Student: The target is a DUF922 domain-containing protein from Acetobacteraceae: MDPEPRVLSPVPAATLRREAGGHDDGPFPHHLGLTVSRVEWRTDITARSRGTSRGPVCAVPAEVRLRLLHAEHTIRLAKEVPAGGCLAREVLAHERRHAELNRRTLRDAAAELRIALRAWANSVEMFAPDVATAAQLMQEDLSRALEPALARLRAAREEGHAAIDTAEEYRRLGRVCPTDQRRLRAALRVQ

The starting design is a 65-residue minibinder: MFEIEIVIRIRDFAERAARRLLRYFPERGEEVTEEDLPEEPFRIRNRRRGDEDLNSYPGRRRRRR

Where does it sit?

Tutor: Its extended strands pair with target strands around residues 32–51 and 62–68, while its helix lies against target R50, P56 and V60. All structures and binding outcomes here are predictions, with no experimental measurements behind them. Residues are the binder's unless I assign them to the target.

Student: What do the replacements E5D and E40L do?

Tutor: Predicted binding is far weaker. The shorter D5 keeps a salt bridge with target R65 but loses the one with target R67. L40 retains its backbone bonds to target S49 and adds contact with target V131. Lost reach at position 5 may be the cost.

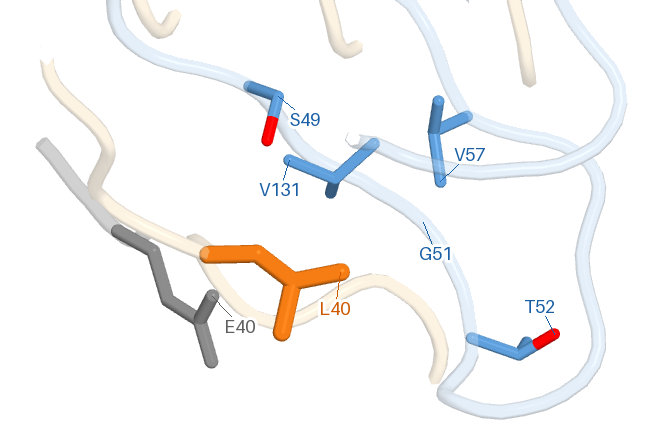
E40L near target S49 and V131, with the old side chain gray, the new one orange and target residues blue. The close-ups each come from a single predicted structure, whose polar contacts are dashed; a bond that most other predictions lack is treated as absent in the text.

Student: And P38L with E39D?

Tutor: The modelled interface is about as good as before, so the starting design stays. L38 adds contact with target S53, and D39 preserves the salt bridge to target R48, which apparently accepts either acid.

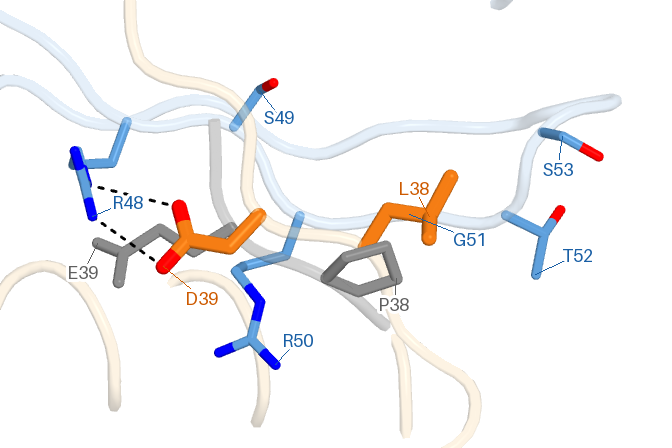
P38L and E39D beside target R48, R50 and S53.

Student: What about V7L and L21I?

Tutor: The modelled interface improves, making this the best design so far. L7 keeps target E63 but leaves target R65, and I21 keeps only target P56 and C58 from a broader patch. Those losses don't explain the gain. However, the first strand shifts register: F2 replaces I4 as the backbone partner of target L68, which may seat the strand better.

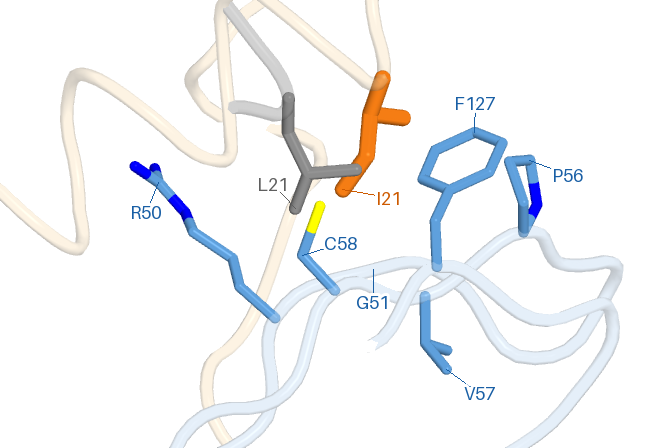
L21I near target P56, C58 and F127.

Student: Building on that, F42L and R62I?

Tutor: Predicted binding weakens. The smaller L42 still meets target A47, V131 and A135 but loses target S49 and A59, perhaps underfilling that patch. I62 gives up arginine's hydrogen bond to the backbone of target E19.

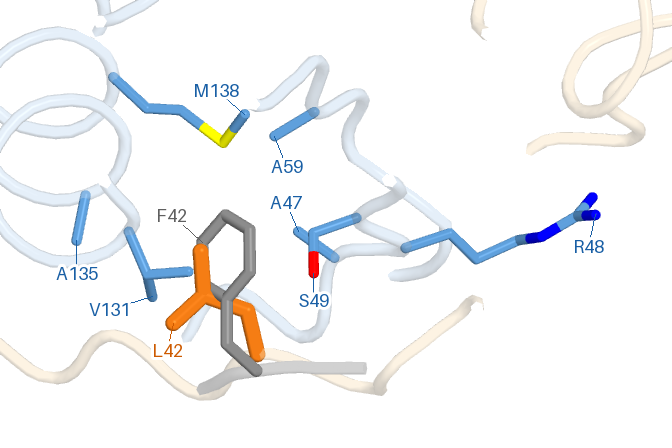
F42L among target A47, S49, A59, V131 and A135.

Student: How does the variant with F2A and A14D fare?

Tutor: The modelled interface deteriorates sharply. F2 rests against target L106, R107 and A110, whereas alanine hardly reaches the target, and the strand slips back to its original register. D14 trades a backbone bond to target R50 for a salt bridge with target R48. The ring may be what anchors the shifted strand.

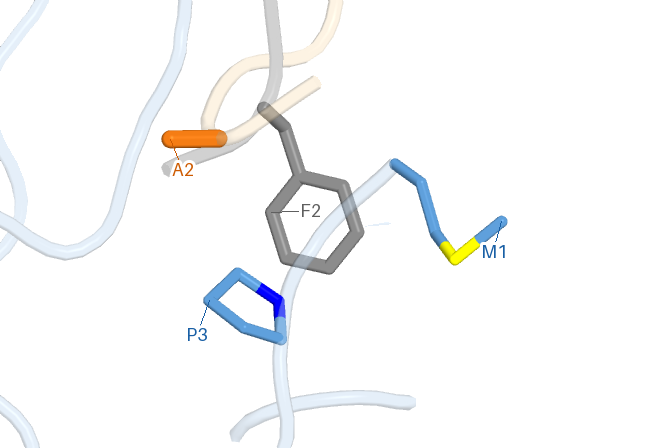
F2A near target M1 and P3, with the old binder overlaid on the new pose.

Student: What of F2Y with P41A?

Tutor: Predicted binding is essentially unchanged, and neither is kept. Tyrosine preserves the ring's contacts and adds target M1. Position 41 only grazes the target with either side chain.

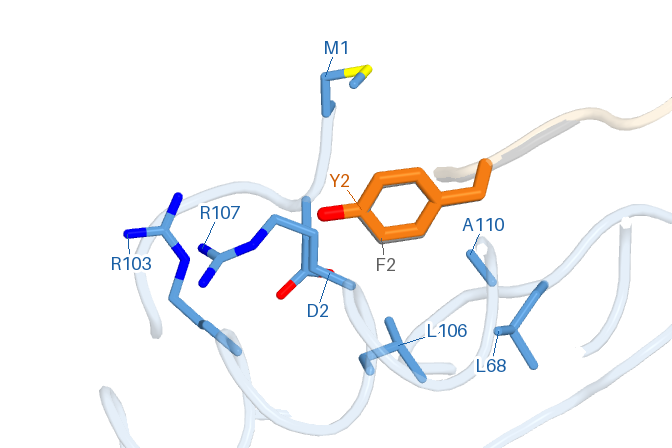
F2Y beside target M1, L106, R107 and A110.

Student: And F2Y with S56L?

Tutor: Predicted binding is stronger, and both join the best design so far. Serine hydrogen-bonds to target H31, while leucine nestles against target A20, H31 and L34. Neighbouring Y57 gains a hydrogen bond to target E169. Since the previous F2Y variant makes no difference, the added nonpolar packing is the likelier cause, though it isn't isolated.

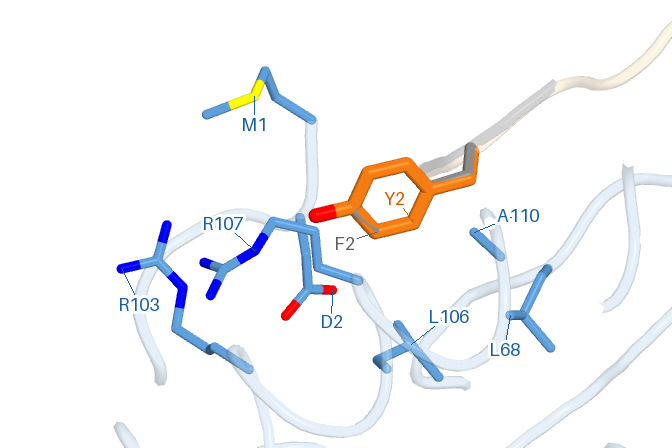
F2Y with target D2, L68, L106 and R107.

Student: What happens with F13R and R49Q?

Tutor: Predicted binding becomes much weaker. F13 spans target residues 48–50 and 58–60; arginine keeps only target V60 of these and bonds to the backbone of target N122. Q49 exchanges a salt bridge with target E40 for hydrogen bonds to target W41. The first strand also slips back.

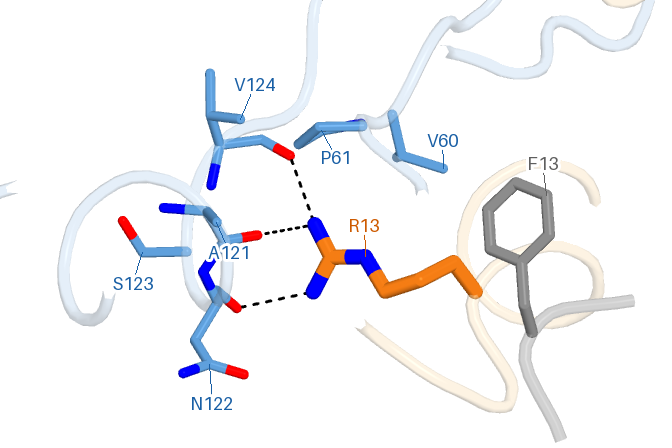
F13R near target V60 and N122, with the old binder overlaid on the new pose.

Student: Suppose F13R comes with N46S?

Tutor: The modelled interface deteriorates. R13 covers less than the ring does and brings positive charge close to target R48, a plausible repulsion. S46 keeps its backbone pairing with target T43 but loses contact with target Q139.

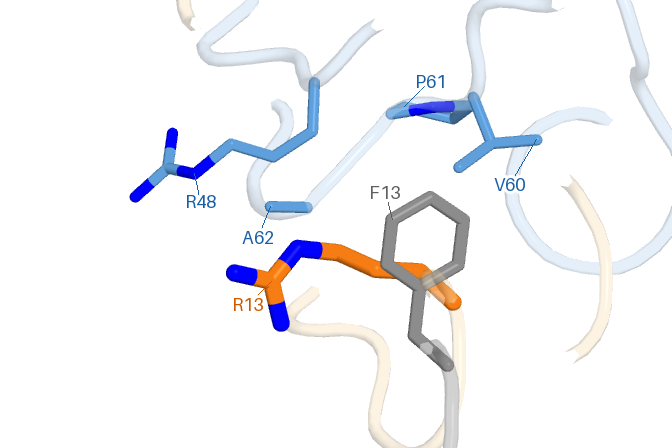
F13R near target R48, V60 and A62, with the old binder overlaid on the new pose.

Student: How about D51E and R61H?

Tutor: This variant has weaker predicted binding. Position 51 stays at the fringe, while H61 keeps target H161 but loses target E158, whose charge probably suits arginine better. Y57 also loses its bond to target E169.

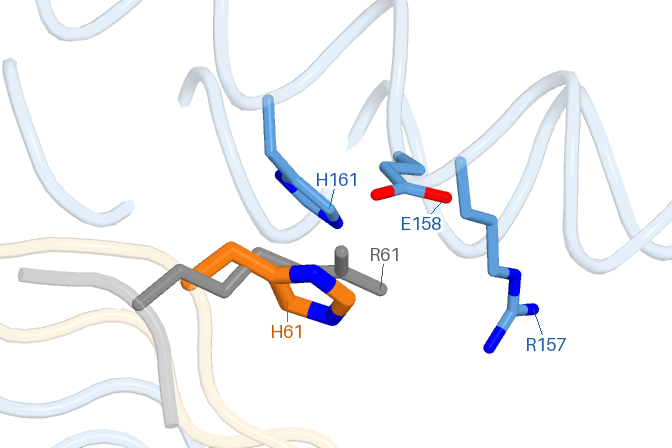
R61H beside target R157, E158 and H161.

Student: And F13R with Y57F?

Tutor: There is a large deterioration in the modelled interface. R13 again loses most of the ring's packing. F57 stays against target H94, Y170 and L173, but has no hydroxyl to bond with target E169. Both replacements may contribute.

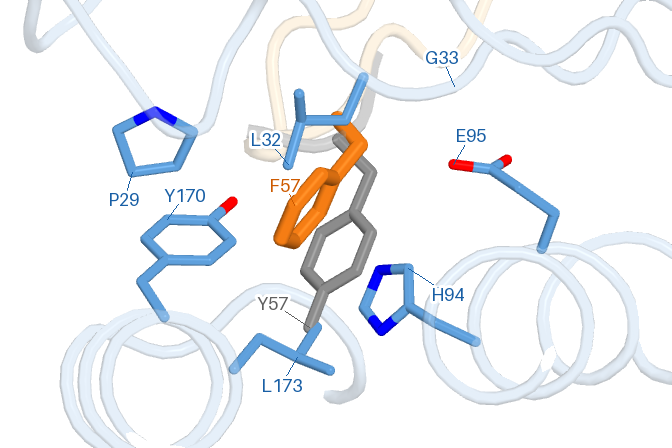
Y57F among target H94, Y170 and L173.

Student: What do A14S and D51E give?

Tutor: Far weaker predicted binding. S14 adds a hydrogen bond to target R50 and E51 reaches target R154, which doesn't explain the drop. Nearby losses might: R49's salt bridge with target E40 and G50's backbone bond to target R38.

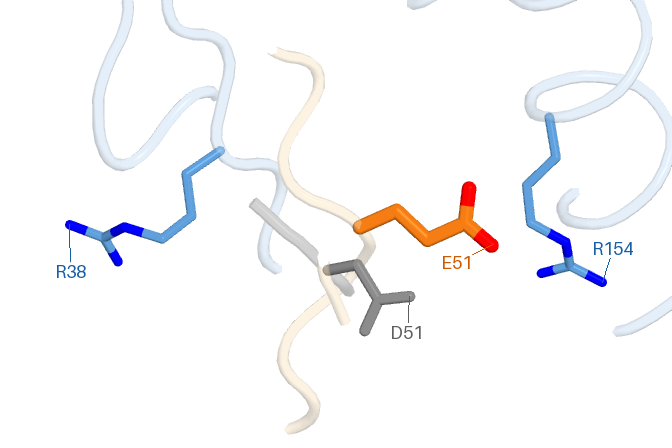
D51E near target R38 and R154.

Student: What about F13D and N46F?

Tutor: The modelled interface deteriorates greatly. D13 forms a salt bridge with target R48, and F46 adds packing against target T43 and L142. These gains apparently cannot offset losing F13's broad contact and the first strand's shifted register.

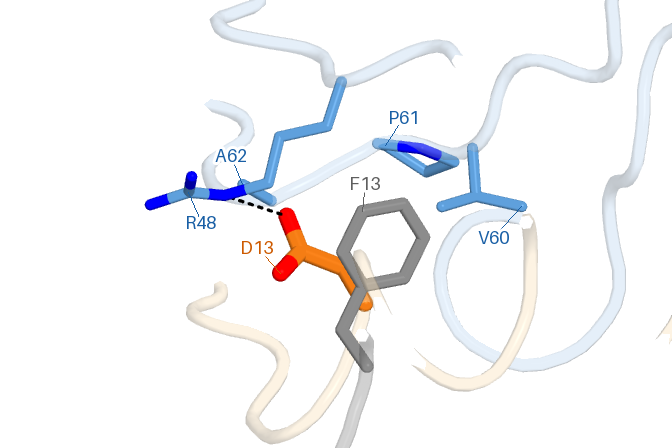
F13D near target R48 and A62, with the old binder overlaid on the new pose.

Student: And R43Y with P58F?

Tutor: Binding is predicted to be much weaker. Y43 touches target T46 but forfeits arginine's salt bridge with target D44. F58 swaps target F28 for target L32 and loses a backbone bond to target H31. Proline's rigidity may help shape this loop.

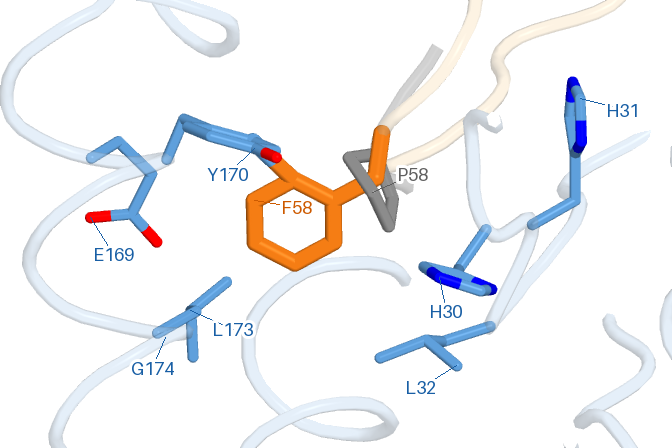
P58F near target H31, L32, Y170 and L173.

Student: How do A14R and E39P fare?

Tutor: The modelled interface deteriorates severely. R14 merely brushes target R50, losing alanine's backbone bond to it. P39 makes no lasting contact, so the salt bridge with target R48 disappears. Arginine may suit this positive patch poorly, and proline may distort the strand.

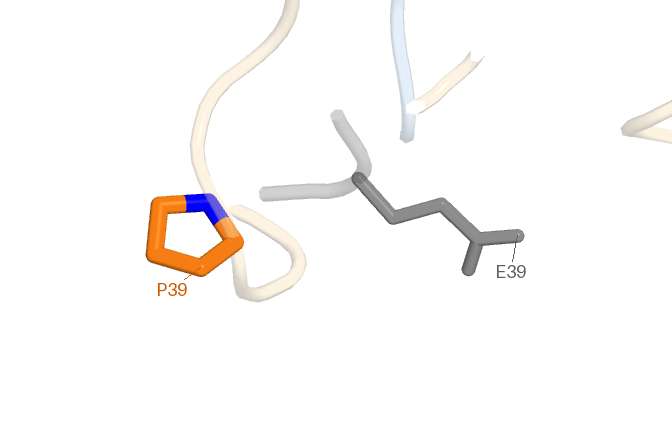
E39P, with the old binder overlaid on the new pose and no target residue close enough to draw.

Student: What about R49E and L56S?

Tutor: Predicted binding is weaker. Reversing the charge at 49 gains a salt bridge with target R38 but puts an acid beside its former partner, target E40. S56 loses target A20, and Y57 loses its bond to target E169. That fits a role for leucine without isolating it.

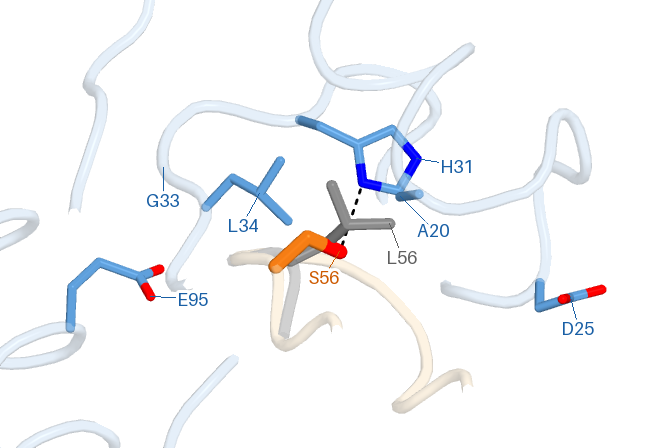
L56S beside target A20, H31 and L34.

Student: And I10L with I21L?

Tutor: Predicted binding holds about level, so neither is kept. L10 trades target V60 for target R48, and L21 regains target R50, V57 and C58. Either isomer seems acceptable at these positions, which hints that V7L matters more than L21I in their shared gain.

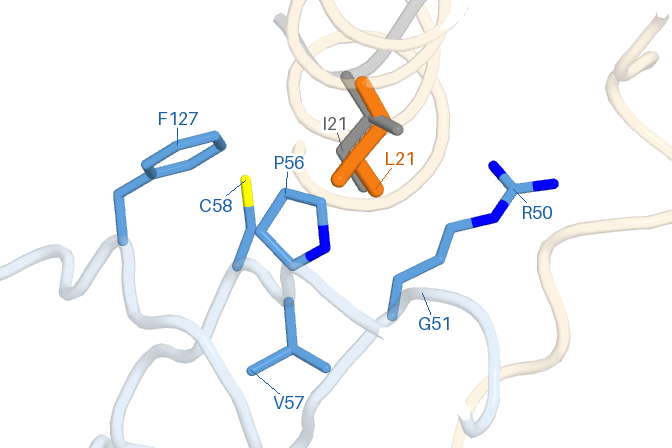
I21L near target R50, P56, V57 and C58.

Student: Which design is best overall?

Tutor: The one carrying F2Y, V7L, L21I and S56L, with a confidently modelled interface and stronger predicted binding than the start: MYEIEILIRIRDFAERAARRILRYFPERGEEVTEEDLPEEPFRIRNRRRGDEDLNLYPGRRRRRR

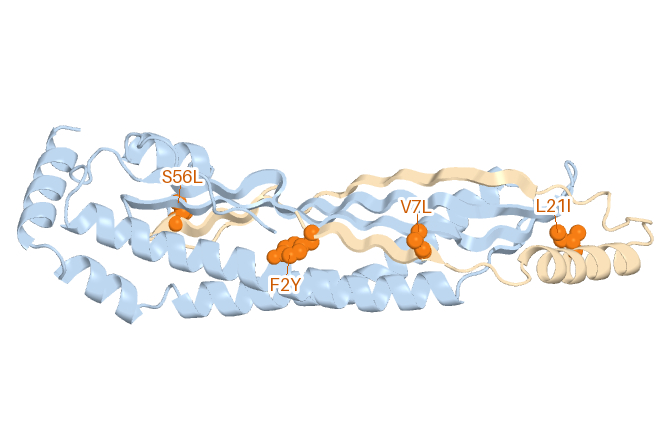
The final complex, with the target pale blue, the binder pale orange and side chains that differ from the start as orange spheres.

Student: So what does this target want from a binder?

Tutor: The predictions favor long backbone pairing along the target's strands, secured by nonpolar side chains. They favor an aromatic ring at 2 against target L106 and A110, phenylalanine at 13 and 42, and leucine at 56 followed by tyrosine and proline. Complementary charges line the strands: an acid at 39 for target R48, and arginines at 43 and 49 for target D44 and E40.

Because the replacements come in pairs, these individual preferences are inferences. Still, the predictions argue against removing the ring at 2, putting charge at 13 or proline at 39, and trading broad packing for a salt bridge.